Nanobody recognition of a Paenibacillus N-acetyltransferase

A phenylalanine on a helix, with a leucine and two glutamates in the same patch, marked the site on the target, a RimJ/RimL family protein N-acetyltransferase from Paenibacillus. The binder was a nanobody. All structures and outcomes here were predicted by computation, and binding was never measured.

Target sequence: MLLSYHPMKIADAEKIVTWKYENEYAMYSFSESNEDIQEMMNGEYFSVLDEMERVVGFICCGESARVPGGTSIGLYQEEGYLDIGLGLDPVLTGQKIGSVFLKQSLAFLQNHFKSSQFRLVVATFNERAIKVYERTGFKRDKEFYSKVHDEDMLFISMKLEMGTPFYSVRKAWV

Starting nanobody: DVQLVESGGGLVQPGGSLRLSCAASESISSFYSLAWYRQGPGEQRELVAVIYWTDYTYYADSVKGRFTISRDNAKNMVYLLMSNLRPEDTAVYYCNRGSKKPWGQGTQVTVSS

Backbone model:
Amino acid sequence: MLLSYHPMKIADAEKIVTWKYENEYAMYSFSESNEDIQEMMNGEYFSVLDEMERVVGFICCGESARVPGGTSIGLYQEEGYLDIGLGLDPVLTGQKIGSVFLKQSLAFLQNHFKSSQFRLVVATFNERAIKVYERTGFKRDKEFYSKVHDEDMLFISMKLEMGTPFYSVRKAWV
Amino acid sequence: DVQLVESGGGLVQPGGSLRLSCAASESISSFYSLAWYRQGPGEQRELVAVIYWTDYTYYADSVKGRFTISRDNAKNMVYLLMSNLRPEDTAVYYCNRGSKKPWGQGTQVTVSS
């Protein structure tokens, strides 16, 4: 599956806000509100399309990927990491494409922003996502609480350092 | 926490040019992105242009080729150079990062003959 990445467009945002995650993952669902659409239109979001130009996911970076509980513990004072968030269409989450989606998303971000160091935050109950991140090389970092709908939720930060990217000159020694 | 103050708006004829300025209360070199938004009468606020910490830029289709976003880290300033202005560019223009509240006062741009 070859994915393409585009600055978020309002038609794609309108589709994404209708996505419903079930059970414990319902906390990841948008509210279909105009405020959620306006956030996705803030310049820090990208829609992810398949070869048939269907929206299969989104990614975000920077301020939009940050979580208040992380700010409270000083997580974001450690500079040099691009903060990222990712979302896959609920219909696709059980089809083992999470690794492909993540790897292509990282390649896009590395090429687009010239970053090789990434940081994300994930709720600790989301064992499926954590396993995908670990298989891709993310390492667990810090646990912290952040409020979701007025309740404390436990999160973990994870970090990835990918080696020298295509835009950097790598010297071979020995 | 960070205050962003917009200025440079005014009345301009169609086809004219105007430069908007955004002054930040803190160093902008630490920001992931800064963006210009606009809101016309009775309309929703919409993204106009973004500049990222890597100096990569993004423009809404309606302004692409006519507007240029830039920054000056030494002066803590972000600019929007608007060229070939049209009546539909009439709006209050806002500077912001990541759509975070509170929004500034904005600066009015009016394109009218």

Numbering runs sequentially along each chain, without an antibody scheme, and all replacements were in the binder. Initially, its first binding loop, CDR1, met target E44, G62 and L82, its CDR2 lay against the phenylalanine, F113, and its CDR3 reached E63. The framework touched target N42.

1. Y52F removed the hydroxyl from a CDR2 tyrosine that touched target F113 and hydrogen-bonded to the G43 backbone. Predicted binding was stronger, and this became the working design. The ring kept F113 and added target E44 and C61, so broader packing probably repaid the lost bond.

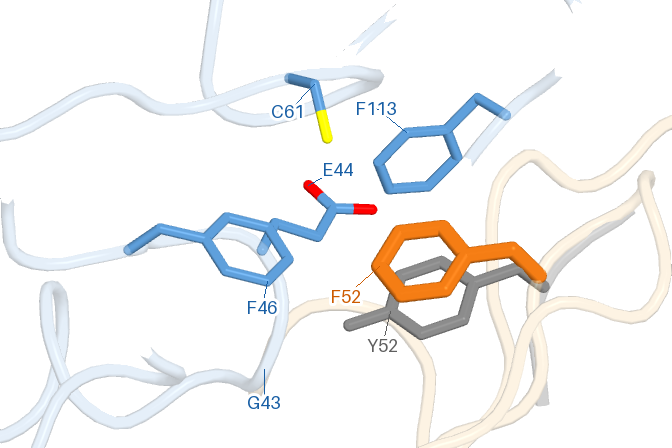
Y52F, with the old side chain gray, the new one orange, and target G43, E44, C61 and F113 blue. Each close-up shows one of several predicted models, with close polar atoms joined by dashes; only those that persist from model to model count as bonds in the text.

2. T54S+Y58K+G98D altered CDR2 and CDR3. T54 had touched target F113, Y58 had covered P7, G43 and F46, and G98 had made a backbone hydrogen bond to N42. The variant scored far below the working design. It had no reliable pose, leaving the cause unresolved.

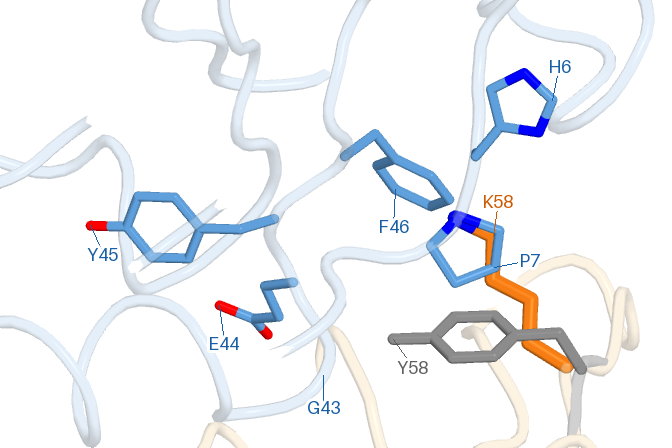
Y58K laid onto the earlier pose, near target P7, G43 and F46.

3. S33T added a methyl group to the CDR1 serine that hydrogen-bonded to target E44. Predicted binding was much weaker. The nanobody could not be placed with confidence, perhaps because a branched side chain fitted poorly against the glutamate.

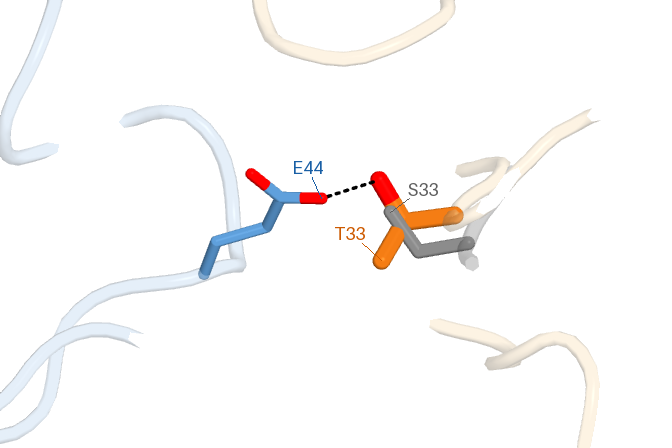
S33T beside target E44.

4. S33E put an acid in place of the same partner of target E44. It was far inferior by the score. No dependable complex emerged, plausibly because a hydrogen bond had given way to repulsion between carboxylates.

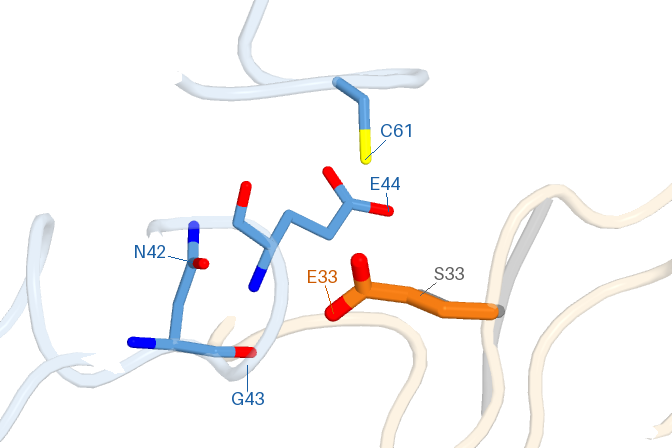
S33E laid onto the earlier pose, near target N42, G43 and E44.

5. T54S+K100R changed the CDR2 threonine against target F113 and the CDR3 lysine paired with target E63. The pair was predicted to stabilize the complex and was kept. S54 retained F113 and hydrogen-bonded to the target H112 backbone, while R100 bridged target E44 and E63 and bonded to S64. Arginine's broad charged group may have suited this acidic patch, although neither replacement was tested alone.

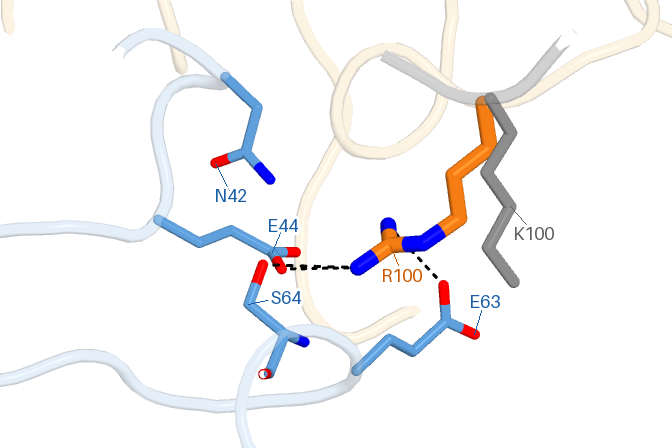
K100R with target E44, E63 and S64.

6. Y32R replaced the CDR1 ring lying on target G62 and L82. The variant was predicted to bind far worse. Arginine bonded to the target Y81 backbone but lost L82 and approached target R66 and R119, suggesting both poorer packing and charge repulsion.

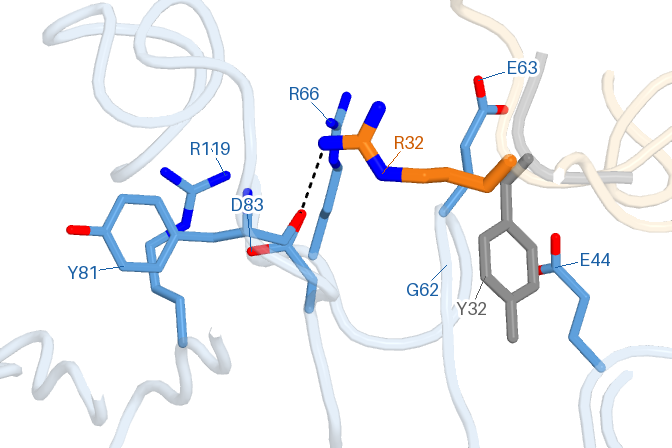
Y32R with target G62, R66, Y81 and R119.

7. S33H+Y58V+G98N changed the serine bonded to target E44, the tyrosine over P7, G43 and F46, and the glycine bonded to N42. It scored below the working design. The pose shifted: H33 and N98 both bonded to target E44, V58 kept only P7, and binder R100 lost its bridge to E44. The larger residues at 33 and 98 may have displaced existing contacts.

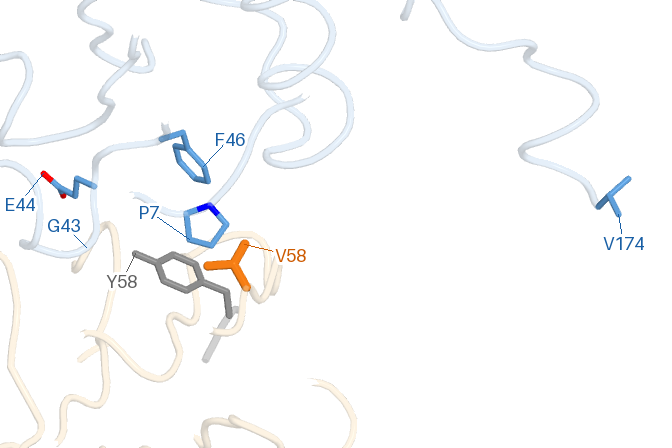
Y58V with target P7, G43 and F46.

8. Y32F took the hydroxyl off the tyrosine resting on target G62 and L82. Predicted binding was much stronger, and the replacement was carried forward. The ring now also met target E44, C61 and F113, and binder W53 gained a bond to the F113 backbone. With no polar tip to accommodate, the ring probably settled more fully against the nonpolar surface.

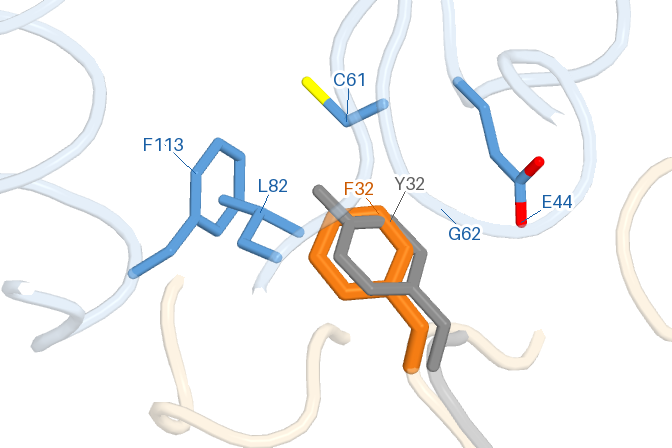
Y32F among target E44, C61, G62, L82 and F113.

9. F52H+R97N replaced the CDR2 ring against target F46 and F113 and the CDR3 arginine paired with target E63. The result was far inferior by the score. H52 bonded to the target G43 backbone but lost F46, and N97 hardly reached the glutamates. Reduced packing, the missing salt bridge or both could have been responsible.

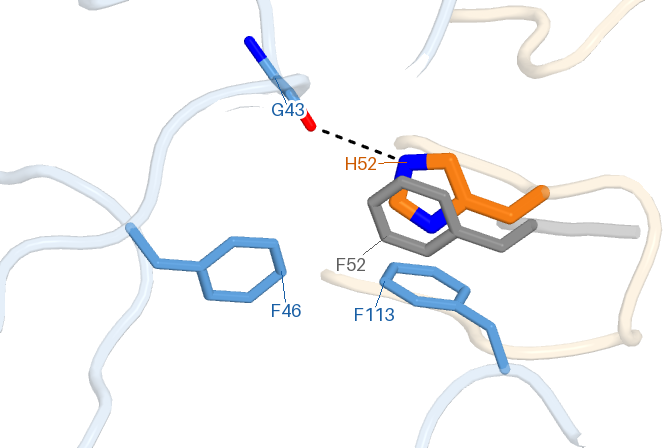
F52H with target G43, F46 and F113.

10. F32M+Y56L+R100K exchanged the ring beside target L82 and F113, a CDR2 tyrosine on F46, H112 and F113, and the arginine bridging E44 and E63. The set was predicted to destabilize the complex greatly. No trustworthy pose remained; losing two aromatic faces was a possible cause.

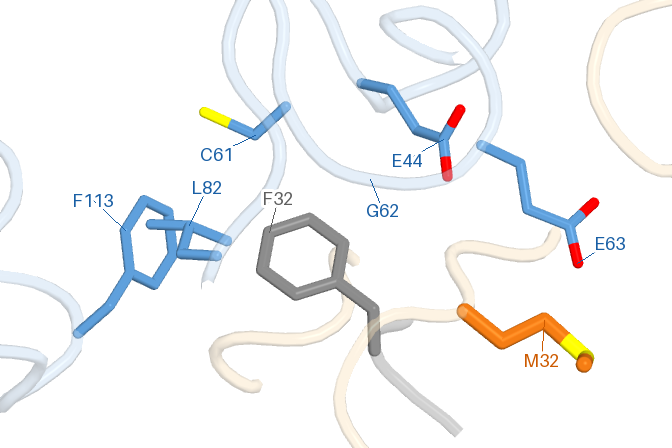
F32M with target G62, L82 and F113.

11. F32H put a smaller, more polar ring where phenylalanine touched target E44, C61, G62, L82 and F113. It scored far below the working design. Histidine held only G62 and L82, as tyrosine had, which suggested that the wider contact needed a nonpolar ring.

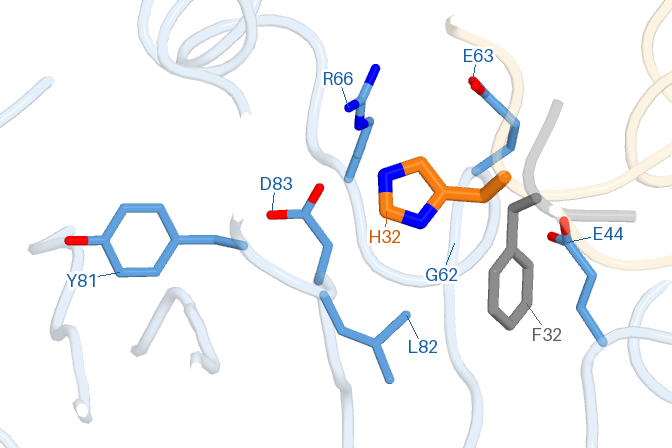
F32H with target E44, G62 and L82.

12. Y56N+R97N+S99L changed the tyrosine on target F46, H112 and F113, the arginine paired with E63, and a CDR3 serine against N42. Predicted binding was far weaker, and the pose was too uncertain to interpret. R97N, shared with round 9, was a suspect but was never isolated.

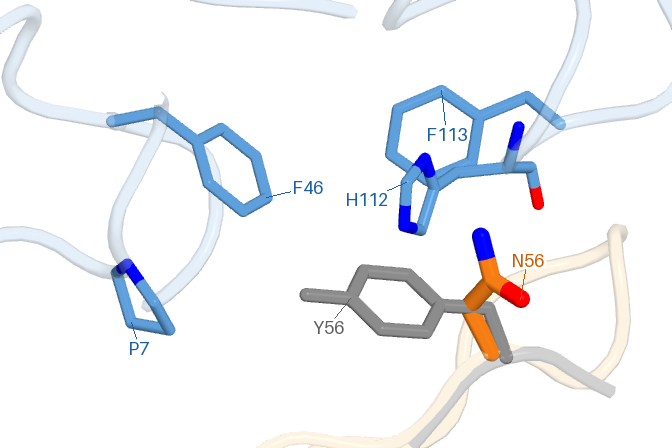
Y56N laid onto the earlier pose, near target F46, H112 and F113.

13. F52Y+Y56S+Y58N reworked three CDR2 rings that all touched target F46. F52 and Y56 also met target F113, and Y58 bonded to the G43 backbone. The variant was predicted to bind better and became the working design. Y52 took over the G43 bond while keeping F46 and F113, S56 only grazed the target, and N58 retained target P7. The restored hydroxyl may have been more useful with Y58 gone, but the contacts, several of them lost, did not readily explain the gain.

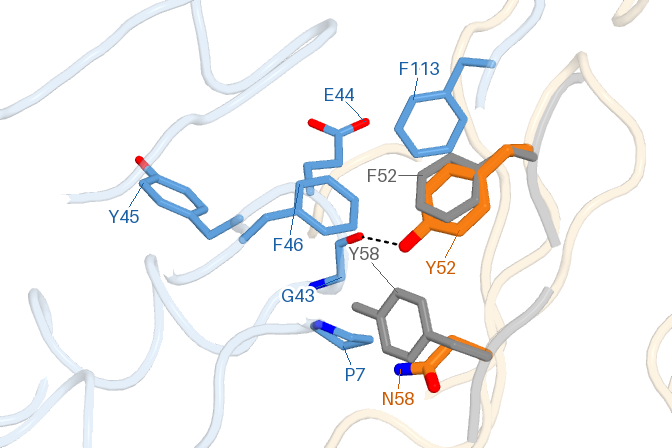
F52Y+Y58N with target P7, G43, F46 and F113.

14. S33P put proline in place of the serine still bonded to target E44. The variant scored far below the working design and had no convincing pose. Proline could not donate that hydrogen bond and may also have distorted CDR1.

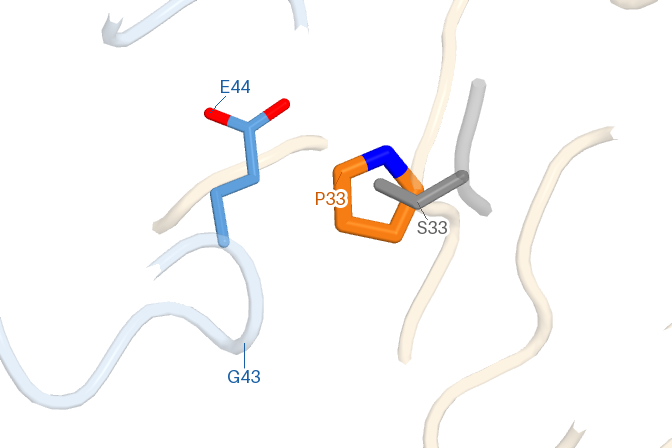
S33P beside target G43 and E44.

15. Y52L+S56M replaced the tyrosine on target G43, F46 and F113 and a serine with little contact. Predicted binding was much weaker. L52 kept only F113, M56 picked up F46, and binder S54 lost its bond to target H112. The aliphatic pair apparently could not stand in for the ring.

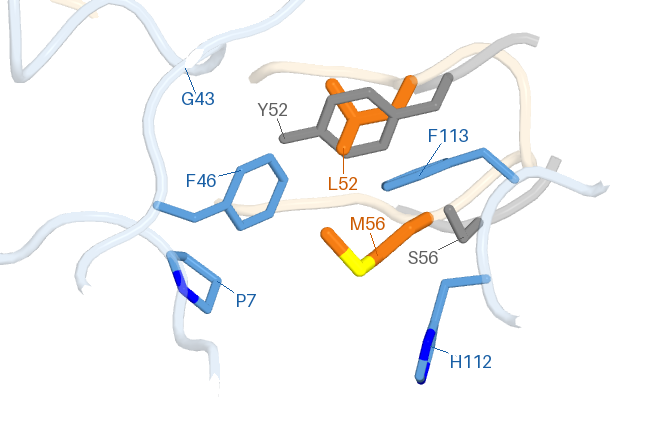
Y52L+S56M with target G43, F46, H112 and F113.

16. S54R+S99R enlarged two serines, the first bonded to the target H112 backbone and touching F113 and K114, the second scarcely reaching E39 and N42. The pair was inferior by the score. R54 held only target K114, while R99 engaged Q38 and N42, and binder Y37 and L47 lost their packing against N42. The new contacts seemingly came at the expense of better ones.

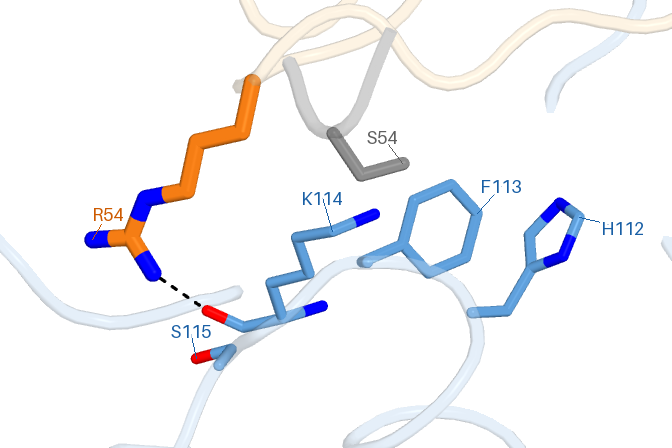
S54R with target H112, F113 and K114.

17. F32W+S54W put tryptophans at two positions touching target F113, the first also against L82 and the second bonded to H112. The variant was predicted to bind far worse. No reliable arrangement was found, possibly because one or both rings were too bulky.

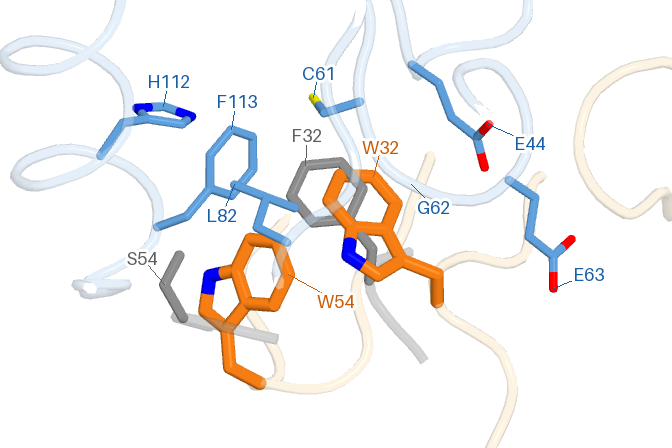
F32W+S54W with target G62, L82, H112 and F113.

The best design came from round 13 and scored far above the start. It carried Y32F+T54S+Y56S+Y58N+K100R, with position 52 back at tyrosine.

Final nanobody: DVQLVESGGGLVQPGGSLRLSCAASESISSFFSLAWYRQGPGEQRELVAVIYWSDSTNYADSVKGRFTISRDNAKNMVYLLMSNLRPEDTAVYYCNRGSRKPWGQGTQVTVSS

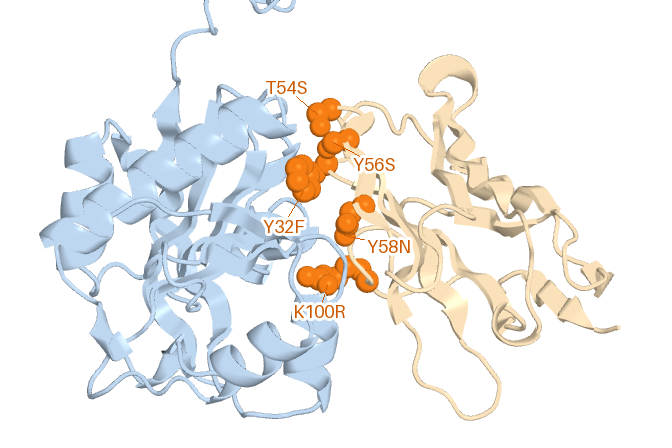
The final complex, with the target pale blue, the binder pale orange, and side chains differing from the start as orange spheres.

The predictions favored an aromatic cluster around target F113, built from binder positions 32, 52 and 53. Phenylalanine at 32 gave the clearest single gain, phenylalanine or tyrosine served at 52 depending on its neighbors, and W53 was never varied. Beside the rings they favored small hydrogen-bond donors: serine at 33 for target E44 and, less certainly, serine at 54 for the H112 backbone.

Binder arginines at 97 and 100 ended up paired with target E63 and E39, though neither was tested alone. Binder Y37, L47 and G98 held the target loop at N42, and positions 56 and 58 accepted small polar residues alongside Y52. The predictions disfavored polar or positive side chains at 32 and every tested departure from serine at 33. On the weaker evidence of combined replacements, they also disfavored histidine or leucine at 52, bulk at 54 and loss of the charge at 97.